User: What surface does the binder cover on this target, an excinuclease ATPase subunit from Helicobacter?

Target sequence: MKVCFVLLFCIMFYPLYADTQDIPLPNLKKSQSISKLHKNITLQFSKNPKRSILKKQGIIANKMASHVFKDSKEVCYMLFFSALKDLQTQALLLGGTKVGNIESYLNNSPKRITKYFQCKSGAMFSIVTLRADVR

Starting binder: VFFLLHASEREVKRIARRGIRRFKNNPGKLKAFMKFMLVVALIEMILYFQQNAPQQQLQQMIQQAIEQHKKEEKEVDEEFDN

Computed backbone of the complex, before any changes:
């Protein structure tokens, strides 16, 4: 009994390893998942226009899922679109129409999305984290 | 359980495929196997977030994982019905 408790305790302190991968951006116009996004909320990966008025800066979408029974790359794409929809939903609640300056935000570390987005994968799960501004 | 927590992604995928093939003719055992794998995945997620994230994000992510698992079980059941 005490040996089992010690093993559980060691598992709690064992650092879980998850590697960040750069996944090529999907074609948003051709993806079947585009139909799940809000059509009236514009998504923009470039910086906001210089004179733009922001409803809110730095909103976060953090999405995580198991990849045990699915391909890990497919899960990363699923999470990316789910995160985009989450950002759009937050924009709707704020009364905004545009989600701009969309960046990868894994580990509180912003990275511009130009050709790739970041997906962090452990042995059994994947994570996509996005940060954006609402206009 | 301990071997799955320390297994690579490749090994986890192999175990998952073997389990599906082994139990394909017994839906009750297949669902039990998938539930077991989900529980292990949730433990890994919880351990990861104990190191890295606020509790509110963890609760939302657990809910999403449960919803995905239910969808995957439904898809498996539909395949066996066909």
């Amino acid at each position: 009994m005490k040996v089992c408790f010690v093993l559980l305790f060691c598992i709690m302190f064992y650092p879980l390893y998850a590697d960040t991968q750069d996944i090529p951006l999907p074609n948003l116009k051709k993806s079947q998942s585009i139909s799940k996004l809000h059509k009236n909320i514009t998504l923009q990966f470039s910086k906001n226009p210089k004179r733009s008025i922001l409803k809110k800066q730095g909103i976060i979408a953090n999405k995580m899922a198991s990849h045990v029974f699915k391909d890990s790359k497919e899960v990363c794409y699923m999470l990316f679109f789910s995160a985009l929809k989450d950002l759009q939903t937050q924009a709707l609640l704020l009364g905004g129409t545009k989600v701009g300056n969309i960046e990868s935000y894994l580990n509180n570390s912003p990275k511009r999305i130009t050709k790739y987005f970041q997906c962090k994968s452990g042995a059994m799960f994947s994570i996509v984290t996005l940060r954006a501004d609402v206009r | 359980v301990f071997f799955l927590l320390h297994a690579s992604e490749r090994e986890v995928k192999r175990i998952a495929r073997r389990g599906i093939r082994r139990f394909k003719n017994n839906p009750g055992k297949l669902k039990a196997f998938m539930k077991f794998m989900l529980v292990v995945a949730l433990i890994e997620m919880i351990l990861y977030f104990q190191q890295n994230a606020p509790q509110q994000q963890l609760q939302q992510m657990i809910q999403q994982a449960i919803e995905q698992h239910k969808k995957e079980e439904k898809e498996v059941d539909e395949e066996f019905d066909n």

Reply: The site takes in the target's strand around N62 to S66, the loop from H67 to K70, and the stretch from K120 to I127, with other loops at its edges. The starting binder, which has three helices, cannot be placed there reliably. All structures and outcomes here come from computation, not experiment.

User: Do A7L, M34K and E72V make it a weaker binder?

Reply: No, a much stronger one by prediction, and all three carry forward. A defined pose emerges, with K34 in helix 2 lying against target F69, plausibly through its long hydrocarbon stem. L7, in a loop, only grazes target A123, and V72 in helix 3 makes no lasting contact. No single change can be credited.

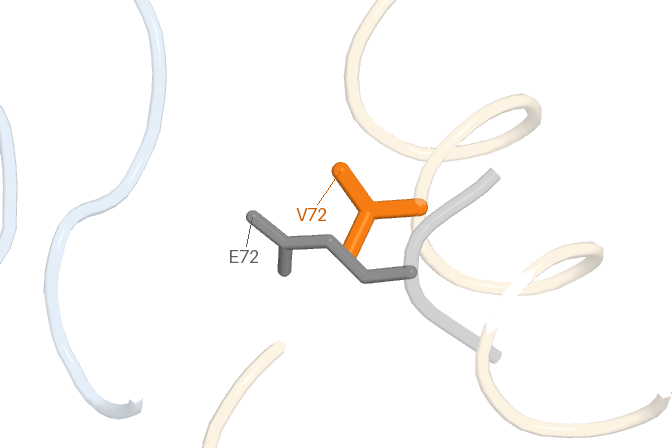
E72V, with the old binder laid onto the new pose, the old side chain gray and the new orange; target residues, blue elsewhere, are too distant to draw. The close-ups each come from a single predicted structure, whose polar contacts are dashed; the text goes by what most predictions agree on, which may be fewer bonds.

User: Is binding lower or higher after F2H and Y48D?

Reply: Higher in the prediction, so both are kept. Y48 in helix 2 lay across target L16 to A18, F125 and I127 and hydrogen-bonded to K120. D48 still touches F125 and forms a salt bridge with K120, which may repay the lost bulk. Loop residue 2 gives up target I11. Elsewhere, binder E44 and Q57 gain hydrogen bonds to target A123 and N62, while binder Q51 loses its backbone bonds.

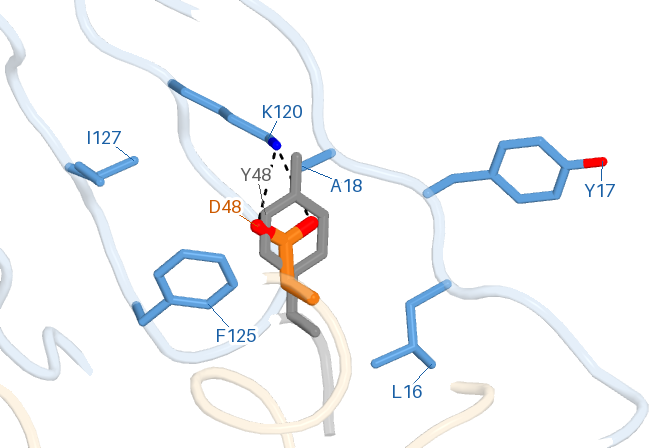
Y48D with target L16, Y17, A18, K120, F125 and I127.

User: Characterise the effect of K34L and E44L.

Reply: Very unfavourable: predicted binding suffers and no reliable pose remains. Besides K34's contact with target F69, the variant replaces E44 in helix 2, which hydrogen-bonded to the backbone of target A123 and M124. Leucine's side chain cannot make those bonds, a likely part of the cost.

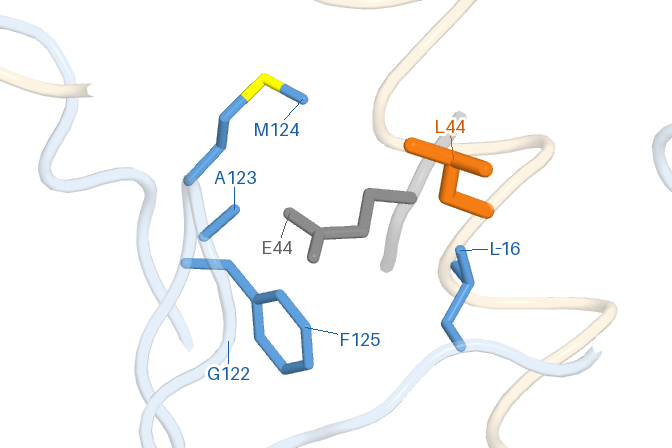
E44L laid onto the earlier pose, with target L16 and G122 to F125.

User: How would L38I and A41K change the interaction?

Reply: They would weaken it greatly, the model says, leaving the binder without a settled position. In helix 2, L38 rested on target F69 and A41 on target M124. A long, charged lysine may not fit where a methyl group sat, though isoleucine's branching could also matter.

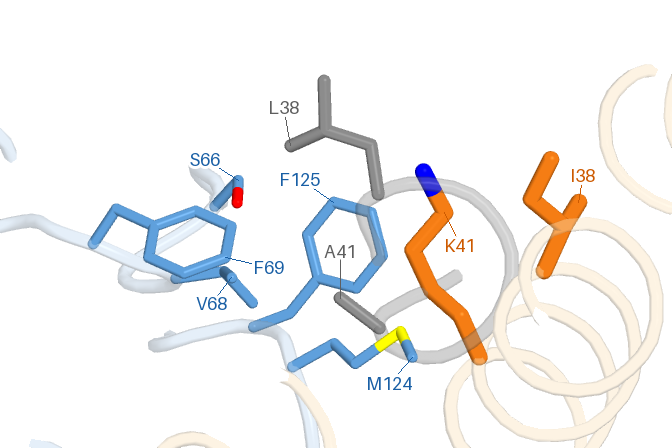
A41K and L38I with target S66, V68, F69, M124 and F125.

User: Do L5Y, L7M and K34Y weaken binding?

Reply: Yes, the predicted loss is large. Y34 still meets target F69, but the pose shifts. Loop residue 5 leaves target I11 to skim F13 and P15, and residue 7 moves from target A123 toward Y14. Despite some new contacts, binder E9, V12 and K13 lose their hold on target A123, V68 and the H67 backbone, suggesting that helix 1 is displaced.

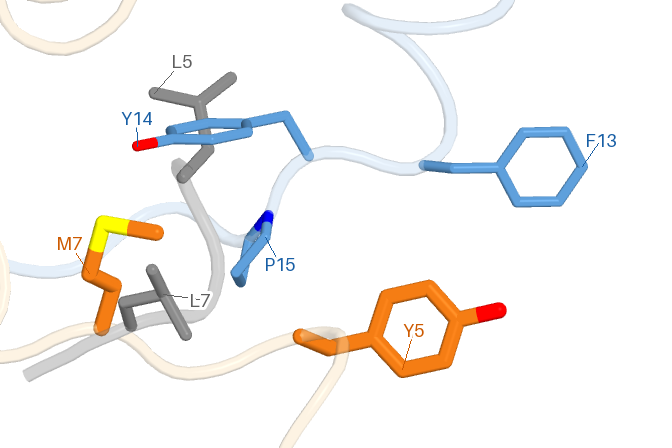
L5Y and L7M, with the old binder laid onto the new pose, beside target F13, Y14 and P15.

User: Is binding lower or higher with K34W, A41F and Q57T?

Reply: Far lower, as computed, with no dependable pose. Large rings replace the side chains that met target F69 and M124, and may crowd helix 2 away. In helix 3, threonine is probably too short to keep Q57's hydrogen bond to target N62.

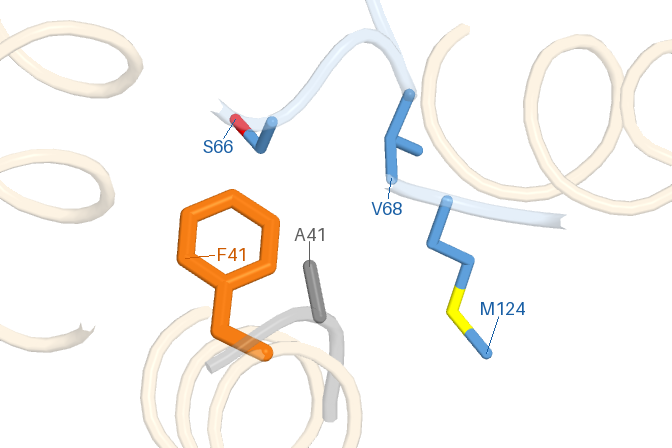
A41F laid onto the earlier pose, with target S66, V68 and M124.

User: What is the effect of H2M, K34R, E44I and F49W?

Reply: Strongly unfavourable: the model can no longer place the binder. Isoleucine removes E44's hydrogen-bonding group, and tryptophan may overfill the spot where F49, in helix 2, met target M64 and I127. R34 keeps the charge beside target F69 but alters the shape, while H2 had little contact to lose.

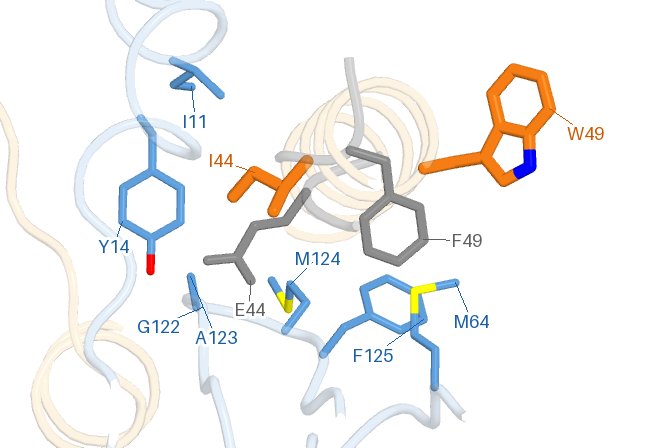
E44I and F49W with target I11, Y14, M64 and G122 to F125.

User: How would V12I, D48A and Q51S change things?

Reply: They are expected to weaken binding severely, and the pose becomes uncertain. Alanine cannot form D48's salt bridge with target K120. Isoleucine adds bulk where V12, in helix 1, sat against target V68 and M124, and serine shortens the side chain that reached target P15.

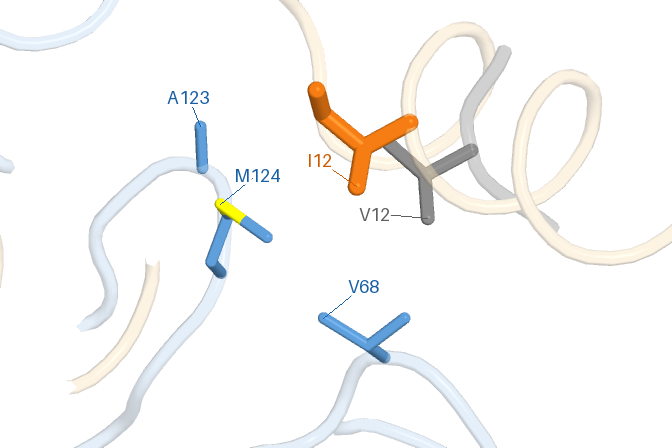
V12I with target V68, A123 and M124.

User: Do F3Y, K13R, A41K and D48S make it a weaker binder?

Reply: Yes, much weaker by prediction, with no credible pose. F3 had no regular partner, but K13 in helix 1 hydrogen-bonded to target H67 and the K70 backbone. Losing the charge opposite target K120 and putting lysine against target M124 are both plausible causes, so arginine's share is unclear.

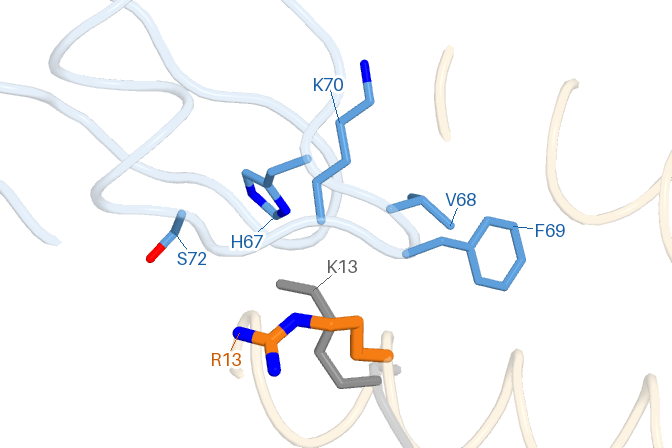
K13R with target H67 to K70 and S72.

User: Lower or higher after H2E, L5R, L38G and E44S?

Reply: Predicted binding is far lower, and the pose moves. S44 touches target M124 and F125 without glutamate's backbone bonds. G38, a poor helix former with no side chain, loses target F69. R5 leaves target I11, E2 finds no partner, and binder Q57 and M61 come off target N62.

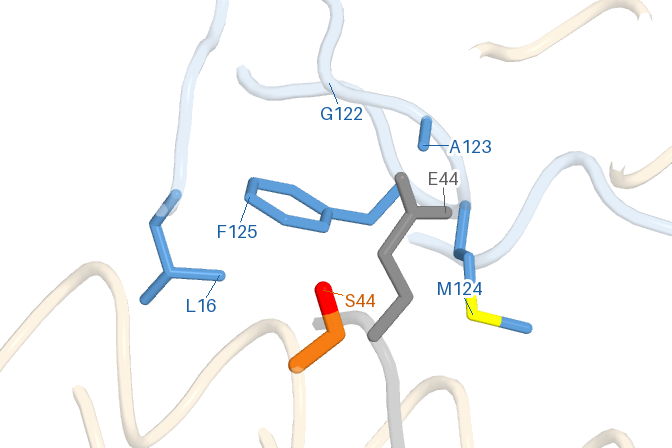
E44S with target L16 and G122 to F125.

User: Characterise L4V, L7A, V40A and V72E.

Reply: Favourable: modelled binding improves, and this becomes the best design so far. E72, the starting residue restored, now hydrogen-bonds to the side chain and backbone of target S66, which valine's side chain cannot do. Binder Q64 also gains a backbone bond to target N62. A40 in helix 2 keeps its contact with target M124, V4 loses a marginal one, and A7 still grazes target A123. The new polar contacts are a plausible, unproven source of the gain.

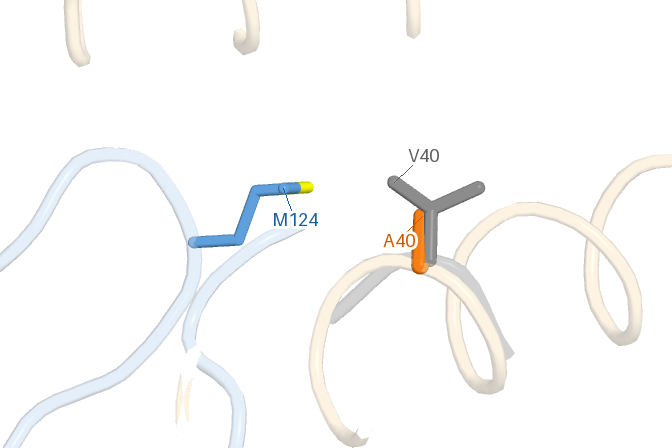
V40A with target M124.

User: How would M37I, L38S and E44L change the interaction?

Reply: They would weaken it, according to the prediction, though a pose survives. I37 in helix 2 keeps methionine's contacts with target V68 and F69, but S38 loses F69. L44 touches target M124 and F125 without bonding to the backbone, so hydrophobic contact seems a poor substitute here.

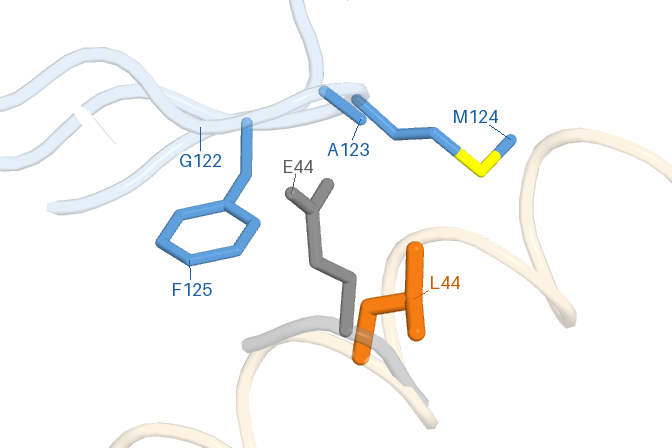
E44L with target G122 to F125.

User: Do A41N, F49R and E72K weaken binding?

Reply: Yes, sharply in the model, which finds no trustworthy pose. Asparagine is larger and more polar than the alanine against target M124. Arginine brings charge to the hydrophobic patch of target M64, F125 and I127, and lysine cannot accept hydrogen bonds from target S66. Any of these could contribute.

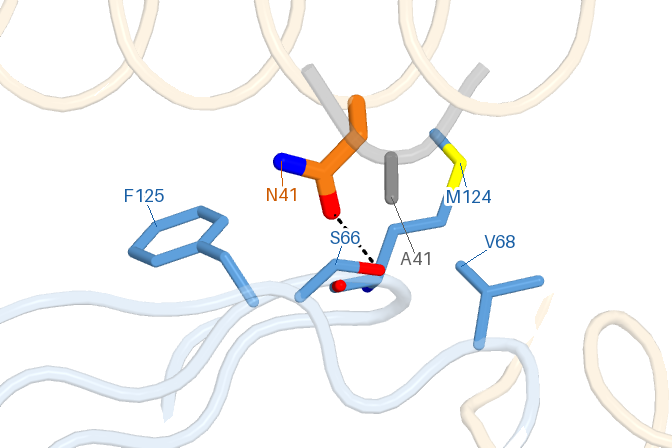
A41N with target S66, V68, M124 and F125.

User: Is binding lower or higher after K13L, E44D and N52Y?

Reply: Much lower by prediction, and the placement is unresolved. Leucine cannot make K13's hydrogen bonds to target H67 and K70. Aspartate keeps E44's charge but may fall short of the target backbone at A123 and M124. Tyrosine adds bulk where N52, in helix 2, only brushed target N107 and K120.

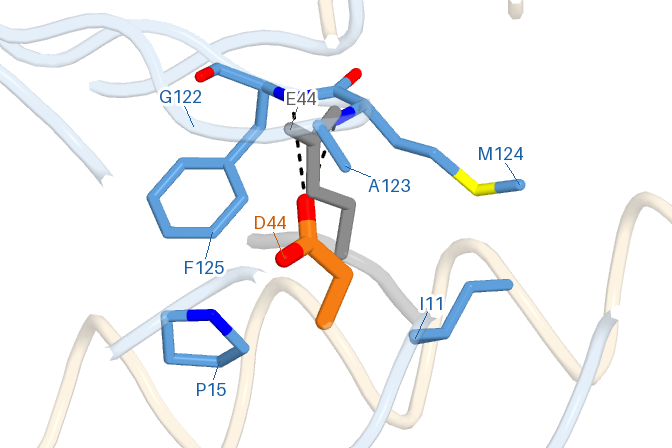
E44D with target I11, P15 and G122 to F125.

User: What effect do E9D and E72L have?

Reply: A very unfavourable one on computed binding. In helix 1, D9 keeps contact with target H67 and the hydrogen bond to target S72, but loses A123. L72 forfeits the bonds to target S66, and binder F33 slips off target F69. Reach at position 9 and polarity at 72 may both matter.

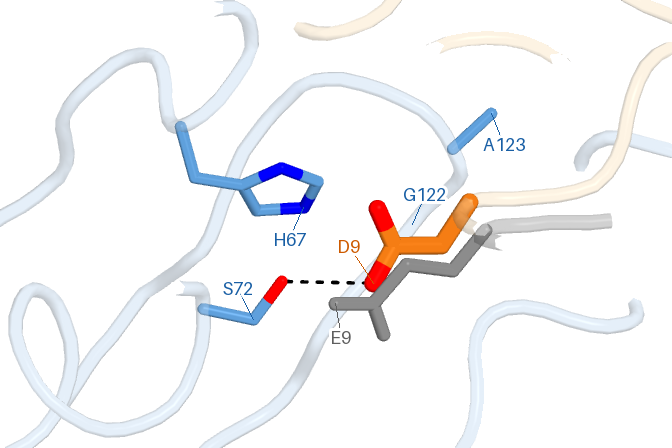
E9D with target H67, S72, G122 and A123.

User: How would K13R and P54W change the interaction?

Reply: They are predicted to weaken it greatly, even though R13 keeps lysine's hydrogen bonds and adds one to the target V68 backbone. P54, in the loop before helix 3, rested on target N108, which tryptophan hardly reaches. Binder Q57 and Q64 lose their bonds to target N62, so proline's rigidity may help position that helix.

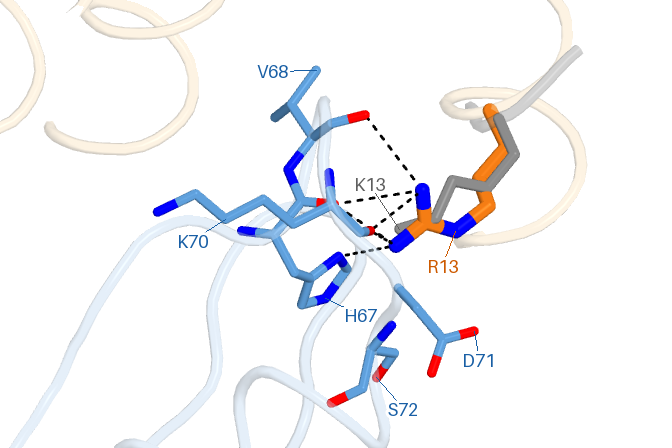
K13R with target H67, V68, K70, D71 and S72.

User: Do L47W and E72H make it a weaker binder?

Reply: Yes, far weaker as modelled, and the binder shifts. W47 in helix 2 loses leucine's contact with target L16. H72 trades the bonds to target S66 for contact with F69, K70 and M78. Binder H69 takes over S66, but binder F33 and K34 leave target F69, so the new contacts apparently fail to compensate.

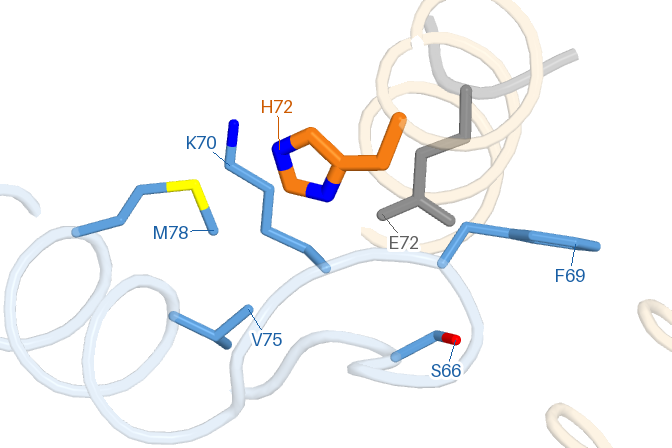
E72H, with the old binder laid onto the new pose, among target S66, F69, K70, V75 and M78.

User: Is binding lower or higher after L47A and Q51L?

Reply: Neither; it is predicted to be essentially the same, and the changes are not kept. A47 lets go of target L16, while L51, a helical turn along, settles against it more fully than glutamine did. One hydrophobic contact may simply replace the other.

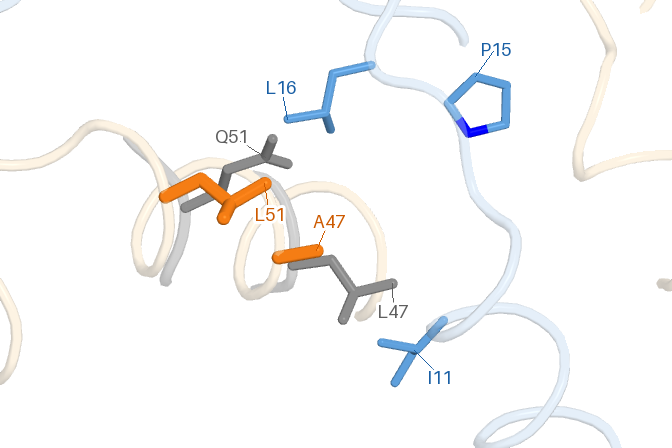
Q51L and L47A with target I11, P15 and L16.

User: Which design comes out best, and what does this target want?

Reply: The best carries F2H, L4V, M34K, V40A and Y48D. It has a confident modelled interface and is predicted to bind far better than the start.

Final binder: VHFVLHASEREVKRIARRGIRRFKNNPGKLKAFKKFMLVAALIEMILDFQQNAPQQQLQQMIQQAIEQHKKEEKEVDEEFDN

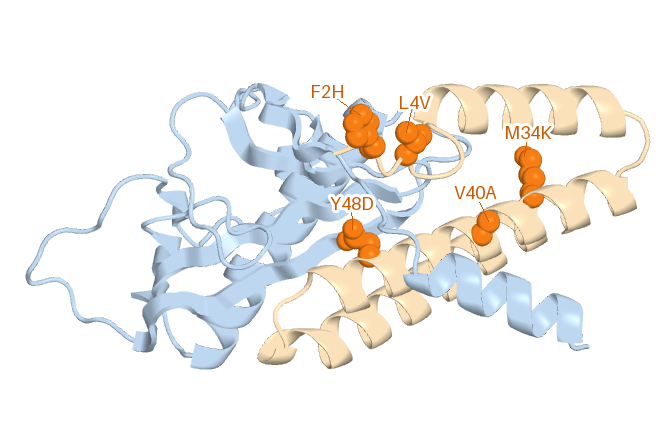
The final complex, with the target pale blue, the binder pale orange and side chains that differ from the start as orange spheres.

The predictions favor a hydrophobic centre held by well-placed polar groups. Binder A16, I20, F33, M37, L38 and K34 gather around target F69. Small A40 and A41 lie against target M124, along with V12, while M45 and F49 cover target M64 and F125.

Around these, they favor glutamate at binder position 44 for the target's A123 and M124 backbone, aspartate at 48 for target K120, and glutamate at 72 for target S66. Binder E9 and K13 hold the target's H67 to S72 stretch, and Q57 and Q64, following P54, bond to target N62.

The changes to avoid appear to be enlarging position 41, putting charge or extra bulk at 49, shrinking 38, and replacing K34, E44, D48 or P54. The contact with target L16 seems more adaptable. Since every variant combines changes, these preferences for individual positions remain inferences.